The target is a YlxR domain-containing protein from Microlunatus.

Target sequence: MTEPAPVGGPGGPVRTCVGCRRRDAQDRLLRVVAEGTGVRVDPRRRAPGRGAYVHPDPACVALAVRKRAFGRTLRAPVDAAGAGESLLAHLGTNPSGTALGPGAGSG

Starting nanobody, numbered sequentially along its chain: EVQLVESGGGLVQTGGSLRLSCTASGSDTNFLYMGWYRQVPGTQYELVAGISRRGITYYEDSVKGRFTISRDNAKNTLYLQMNSLKPEDTGMYYCAGISLSSWDLSWGQGTQVTVSS

Backbone model:
């Protein structure tokens, strides 16, 4: 069951990146769904079930792995490091999006 | 603890070249992913190029064919060869690394690249 998106402006629904916890337009984020103990990228946002959103940025992926955010958000037994590695591999073949710079997510 | 130190920035004319270096030191220099980020004044940071420990590379569309990322594991050094530089490449360039063992994210302090017309 997909969580309802908040009412957004012209850029579409707004979602929270599970890595950096910043809100952003849905089209600036990757949607991922659980697949076994891993995750699968859903670039068309059509896969059924619960999704998690993360910036297409290794920095945000690393934060999500450190926080074990994929398993929590997807309510699934996700191997956090394995999910992170598969997402980093995806970014190597499908570059897009805006990255967070130094100091983001730092206390 | 990990420190990343960038070097190689400077002032260069359009069409010129620069080679950035990022040397890692500290207790955990085994990275599963390293990358170069830049911030152009008035904009958000962007990932310019990245490389996994297996050698898979990523380049932002505007730099493909002009920039080459590489690393030398024996020297714990990440490189960015920047050719055919344009004024829009001007910005502060940062090195970042994701630790293999801890998934900690480390950042350098940046090196300035300025491309004049």
């Amino acid at each position: 069951m997909t969580e309802p998106a908040p009412v957004g402006g012209p850029g579409g629904p707004v979602r929270t990146c599970v890595g950096c916890r910043r809100r952003d337009a849905q089209d600036r984020l990757l949607r991922v769904v659980a697949e076994g103990t891993g995750v699968r990228v859903d670039p068309r946002r059509r896969a059924p079930g619960r999704g998690a959103y993360v910036h297409p940025d290794p920095a945000c992926v690393a934060l999500a792995v450190r926080k074990r955010a994929f398993g929590r958000t997807l309510r699934a037994p996700v191997d956090a490091a394995g999910a992170g590695e598969s997402l980093l591999a995806h970014l190597g073949t499908n570059p897009s999006g805006t990255a967070l710079g130094p100091g983001a997510g730092s206390g | 603890e990990v420190q990343l130190v960038e070097s190689g920035g400077g002032l260069v004319q359009t069409g010129g070249s620069l080679r950035l270096s990022c040397t890692a030191s500290g207790s955990d220099t085994n990275f599963l992913y390293m990358g170069w980020y830049r911030q152009v004044p008035g904009t958000q940071y962007e990932l310019v190029a990245g490389i996994s420990r297996r050698g898979i590379t990523y380049y932002e569309d505007s730099v493909k064919g002009r920039f080459t990322i590489s690393r030398d594991n024996a020297k714990n050094t990440l490189y960015l060869q920047m050719n055919s530089l344009k004024p829009e490449d001007t910005g502060m360039y940062y090195c970042a690394g994701i630790s293999l063992s801890s998934w900690d994210l480390s950042w350098g302090q940046g090196t300035q690249v300025t491309v004049s017309s």

All structures and binding effects described here are computed predictions rather than measurements.

## Isoleucine at 102

Isoleucine in place of Ser102 yields a binder predicted to grip the target less firmly than the starting design. This CDR3 serine makes a backbone hydrogen bond to target Arg66, whereas isoleucine only grazes that residue. The binder also shifts, bringing its Tyr33 against target Leu91. A bulkier, branched side chain may disturb the loop geometry behind the bond. The starting design remains the current lead.

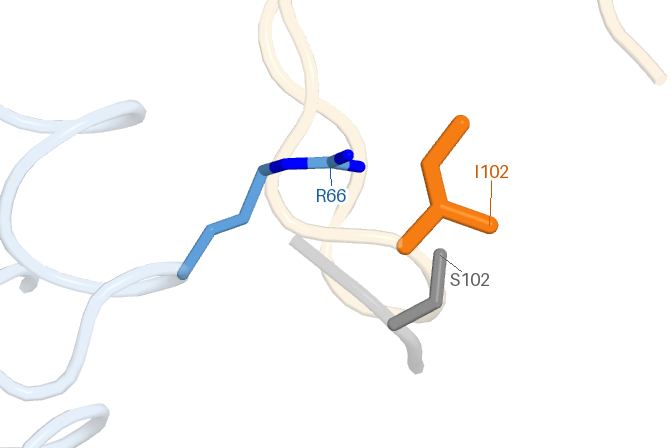
Isoleucine in place of Ser102 beside target Arg66, with the old side chain gray, the new one orange and the target blue. Here and below, any dashes link polar atoms that lie close in one sampled model; some don't hold up in repeat predictions, and the text doesn't count them.

## Tyrosine at 53

With tyrosine in place of Arg53, predicted binding weakens relative to the current lead. The CDR2 arginine makes only slight contact with target Glu85, and the tyrosine variant cannot be placed reliably on the target. Opposite charges attract without close packing, so the arginine may contribute more than its contact suggests.

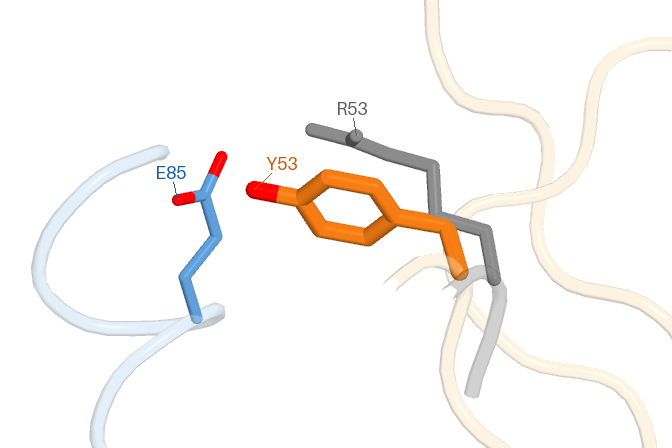
Tyrosine in place of Arg53, shown with target Glu85.

## Aspartate at 103

Modeling suggests that the binder loses affinity with aspartate in place of Trp103. This CDR3 tryptophan lies across a helical surface formed by target Ala62, Val65, Ala81, Gly84, Glu85 and Leu88. With aspartate, the binding arrangement is uncertain. A short, charged group is probably a poor substitute for a broad ring on this largely nonpolar patch.

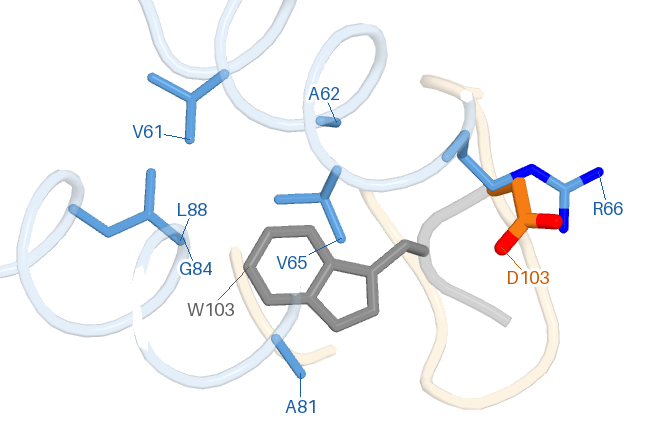
Aspartate in place of Trp103, overlaid on the lead's pose near target Ala62, Val65, Ala81, Gly84 and Leu88.

## Leucine at 103, isoleucine at 105

The variant with leucine in place of Trp103 and isoleucine in place of Leu105 shows a large loss in predicted affinity. In the lead, Trp103 covers the helical patch and nearby Leu105 rests on target Ala59; the variant has no dependable pose. Keeping both positions hydrophobic is apparently not enough, although the effects of the two changes cannot be separated.

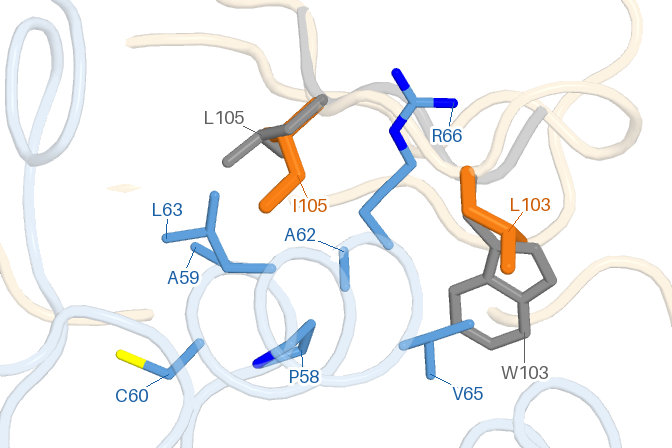
Leucine in place of Trp103 and isoleucine in place of Leu105, overlaid on the lead's pose near target Ala59, Ala62, Val65 and Arg66.

## Serine at 103

Serine in place of Trp103 gives a binder expected to hold the target far less firmly than the current lead. No clear binding mode emerges, and serine is too small to span target Ala62 and Leu88 as the indole does. Since both neutral serine and charged aspartate fare badly, the missing ring is a likelier common cause than charge.

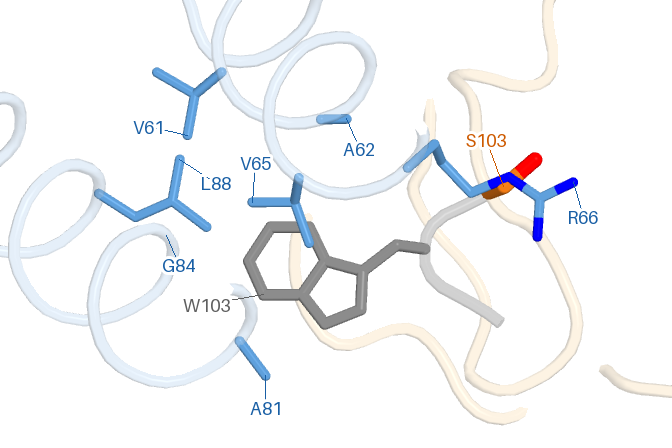
Serine in place of Trp103, overlaid on the lead's pose near target Ala62, Val65, Ala81, Gly84 and Leu88.

## Methionine at 105

With methionine in place of Leu105, predicted binding improves. Both side chains lie against target Ala59, so the contacts alone do not explain the gain. Methionine is unbranched and flexible, and may settle more comfortably over the alanine's methyl group. This variant becomes the current lead.

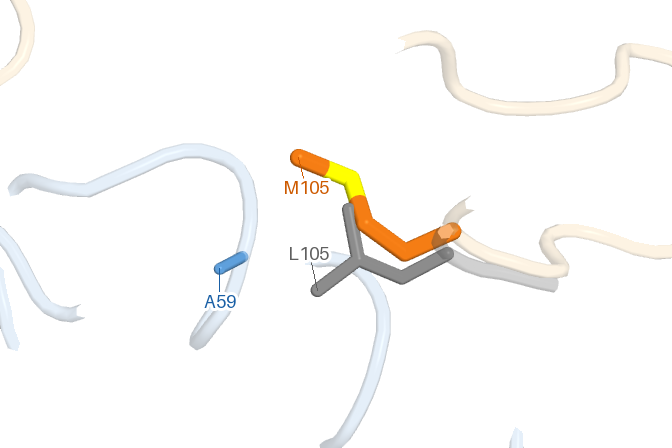
Methionine in place of Leu105, beside target Ala59.

## Valine at 56, histidine at 98

Modeling suggests that, with valine in place of Ile56 and histidine in place of Ile98, the binder loses much of its affinity. In the lead, CDR2 Ile56 only brushes target Gly92, while CDR3 Ile98 nestles against target Pro58, Ala62 and Leu88. The variant's contacts are unresolved. A polar ring in that nonpolar setting is a plausible cost, but neither change is tested alone.

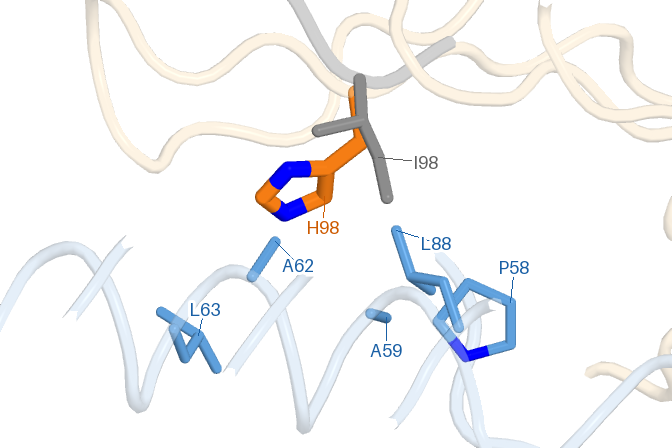
Histidine in place of Ile98, overlaid on the lead's pose near target Pro58, Ala62 and Leu88.

## Methionine at 33, aspartate at 58

Methionine in place of Tyr33, together with aspartate in place of Tyr58, brings a large loss in computed affinity. CDR1 Tyr33 bridges target Pro58 and Leu88, and methionine keeps only the proline contact. CDR2 Tyr58 rests on target Pro95 in the current lead, whereas aspartate merely skims Leu91, Gly92 and Asn94 through Ser96. Both changes remove aromatic packing, and either or both could be responsible.

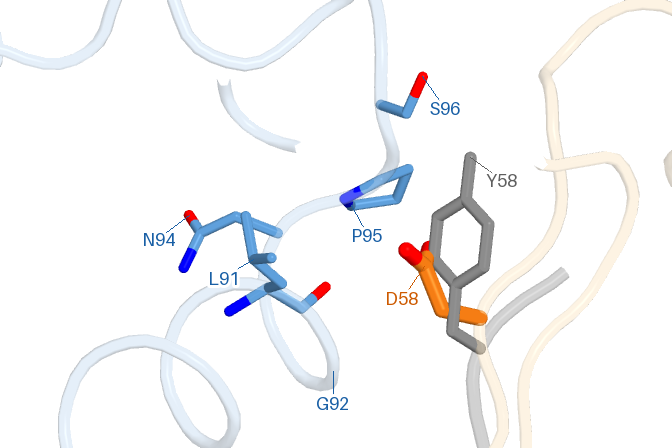
Aspartate in place of Tyr58, shown with target Leu91, Gly92, Asn94, Pro95 and Ser96.

## Arginine at 98

Arginine in place of Ile98 yields a binder predicted to grip far less firmly than the current lead. Isoleucine fits among target Pro58, Ala62 and Leu88, while the arginine variant has no well-defined placement. None of those side chains can compensate a buried charge, so arginine is probably too polar, and perhaps too long, for the site.

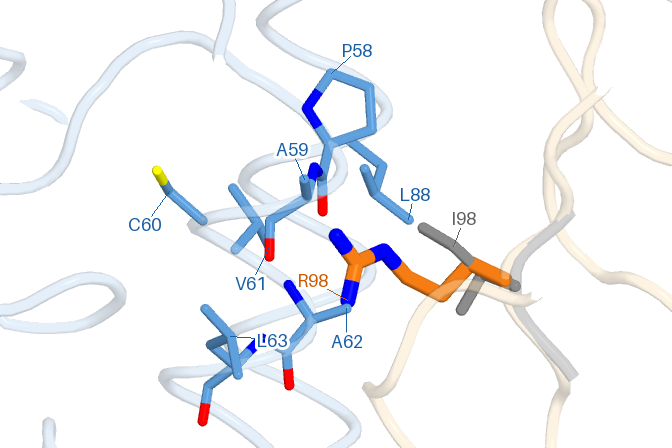
Arginine in place of Ile98, overlaid on the lead's pose near target Pro58, Ala62 and Leu88.

## Threonine at 52, serine at 58

With threonine in place of Ser52 and serine in place of Tyr58, predicted binding improves. Ser52 has no consistent partner, but threonine, with its extra methyl group, lightly touches target Leu88 and Ala89. Ser58 sits against target Gly92 instead of Pro95, and binder Met105 gains contact with target Pro58. The pair may let CDR2 sit closer to the helix, though neither change can be credited alone. Both join Met105 in the current lead.

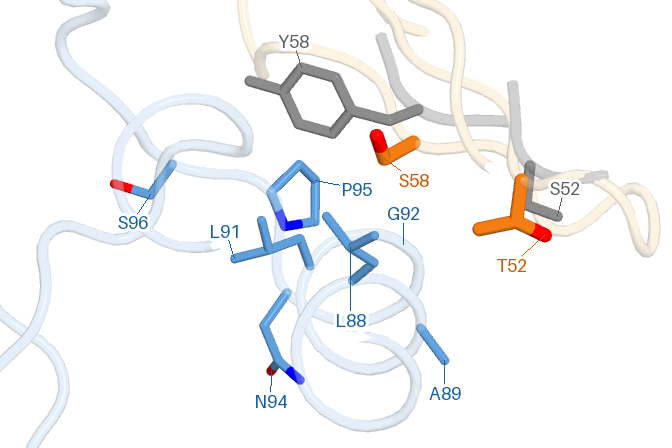
Threonine in place of Ser52 and serine in place of Tyr58, near target Leu88, Ala89, Gly92 and Pro95.

## Asparagine at 33

Modeling indicates that the binder loses affinity sharply with asparagine in place of Tyr33. Asparagine keeps the contact with target Leu88 but gives up Pro58, the reverse of what methionine does here. The tyrosine ring seems to matter because it reaches both nonpolar side chains at once.

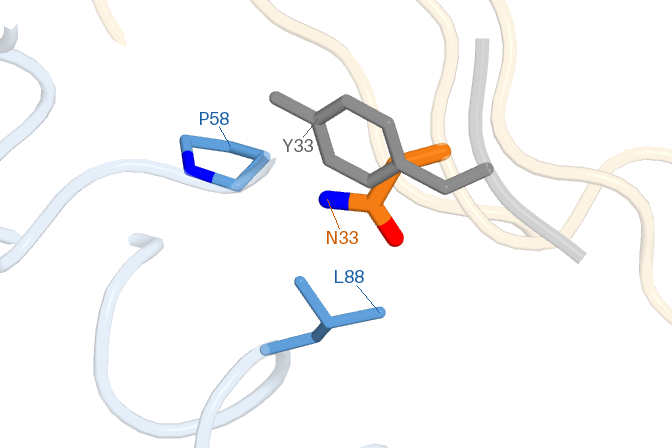
Asparagine in place of Tyr33, shown with target Pro58 and Leu88.

## Arginine at 33

The variant with arginine in place of Tyr33 shows a large loss in predicted affinity. Tyrosine's bridge between target Pro58 and Leu88 gives way to a complex too uncertain to interpret. Arginine has ample length, which suggests that the site also needs an uncharged, broad face.

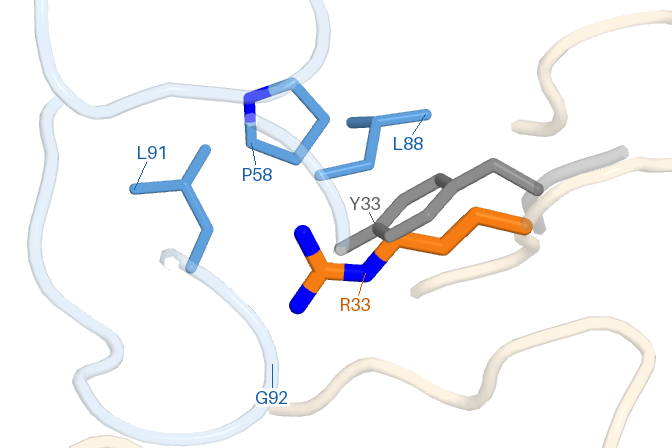
Arginine in place of Tyr33, shown with target Pro58, Leu88, Leu91 and Gly92.

## Valine at 32

Valine in place of Leu32 yields a binder expected to grip the target more firmly. The CDR1 leucine hardly reaches target Leu88, but the shorter valine fits against both Glu85 and Leu88. Binder Thr52 also closes onto Leu88, while Ile98 loses that contact and Met105 leaves target Pro58. A compact side chain may allow the loops to seat differently around the helix. Val32 is carried into the current lead.

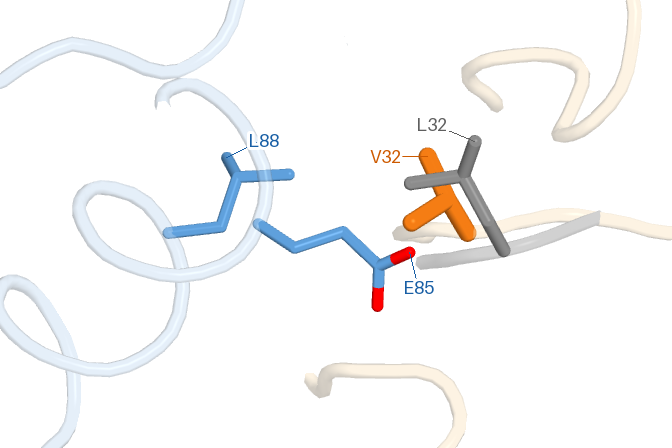
Valine in place of Leu32, beside target Glu85 and Leu88.

## Histidine at 100, leucine at 105

With histidine in place of Leu100 and leucine in place of Met105, predicted binding weakens. CDR3 Leu100 grazes target Glu85, and histidine finds no lasting partner; residue 105 stays on target Ala59. Target Leu88 regains binder Ile98 but loses Val32. The result agrees with the earlier preference for methionine at 105, although histidine may contribute too.

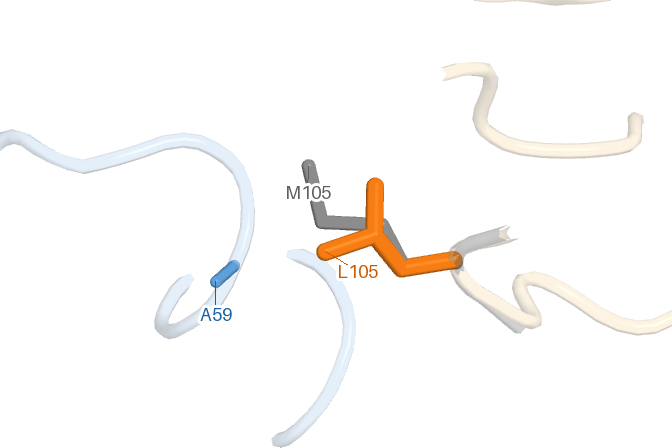
Leucine in place of Met105 beside target Ala59, with the lead overlaid on the variant's pose.

## Proline at 52

Modeling suggests that the binder roughly retains its affinity with proline in place of Thr52. Proline meets target Leu88 as threonine does, although binder Ile56 loses its contact with target Ala89. The threonine hydroxyl therefore appears dispensable. The current lead keeps Thr52.

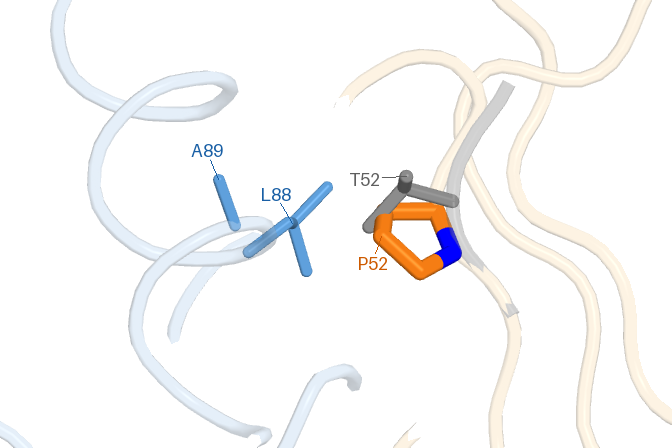
Proline in place of Thr52 near target Leu88 and Ala89, with the lead overlaid on the variant's pose.

## Asparagine at 102, valine at 103

Asparagine in place of Ser102, combined with valine in place of Trp103, brings a large loss in computed affinity. In the current lead, Ser102 only brushes target Arg66, while Trp103 lies against Arg66 as well as its original patch. The variant cannot be positioned with confidence. Losing the indole is a likely cost, given the single changes at 103, but asparagine's share is unknown.

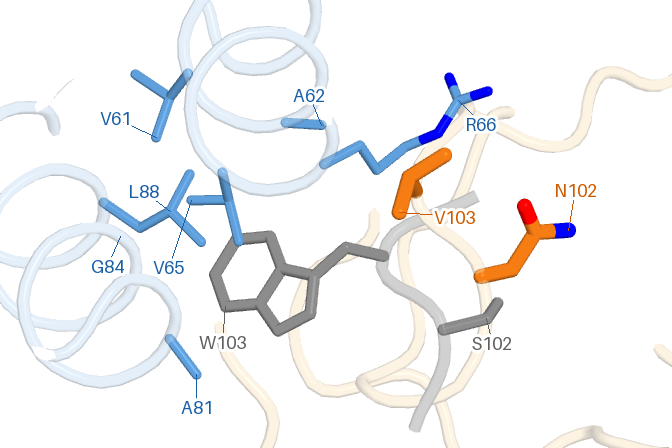
Asparagine in place of Ser102 and valine in place of Trp103, overlaid on the lead's pose near target Ala62, Val65, Arg66 and Leu88.

## Isoleucine at 100

Isoleucine in place of Leu100 gives a binder predicted to hold the target about as firmly as the current lead. Leucine's contact with target Glu85 is marginal, and isoleucine makes no persistent contact, so there is probably little to gain or lose. Leu100 stays.

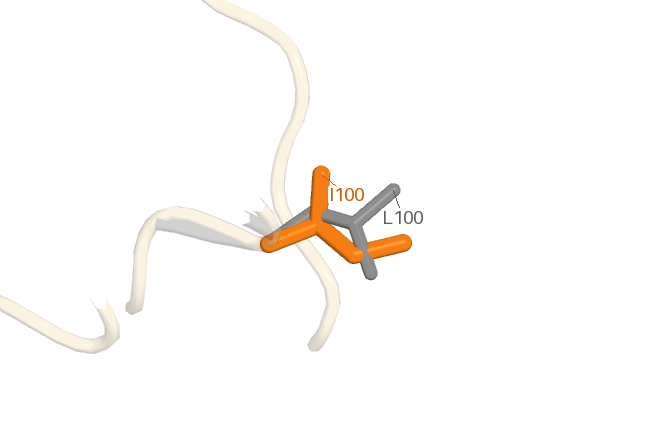
Isoleucine in place of Leu100, with the lead overlaid on the variant's pose and no target residue near enough to draw.

## The resulting design

The best design carries valine in place of Leu32, threonine in place of Ser52, serine in place of Tyr58 and methionine in place of Leu105. It is predicted to bind far better than the starting nanobody, and its interface is modeled with confidence.

Final sequence: EVQLVESGGGLVQTGGSLRLSCTASGSDTNFVYMGWYRQVPGTQYELVAGITRRGITSYEDSVKGRFTISRDNAKNTLYLQMNSLKPEDTGMYYCAGISLSSWDMSWGQGTQVTVSS

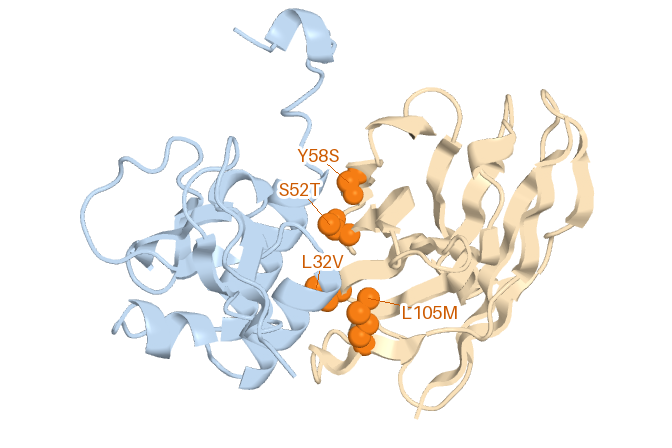
The final complex, with the target pale blue, the binder pale orange and the side chains that differ from the start as orange spheres.

The predictions favor a binder that covers the target's helical surface from Pro58 to Arg66 and from Ala81 to Gly92. Its nonpolar core is a broad indole at 103, a tyrosine ring at 33 joining target Pro58 and Leu88, and an aliphatic Ile98 against target Pro58 and Ala62. Flexible methionine is preferred to leucine at 105, over target Ala59.

Around this core, compact residues are favored: valine at 32 and threonine or proline at 52, all against target Leu88, and serine at 58, introduced together with Thr52, against target Gly92. Binder Ile56 covers target Ala89 and Gly92. Polar contacts complete the modeled interface, with salt bridges from binder Arg53 to target Glu85 and from binder Asp104 to target Arg66, and a hydrogen bond from framework Tyr37 to target Asp57. Of these polar pairs, only the first is probed by a change.

The predictions argue against replacing the rings at 33 and 103, placing charged or small polar groups in the nonpolar core, exchanging Arg53 for tyrosine, or putting bulky isoleucine at 102. They reward keeping the core intact and adjusting size and shape at its edges.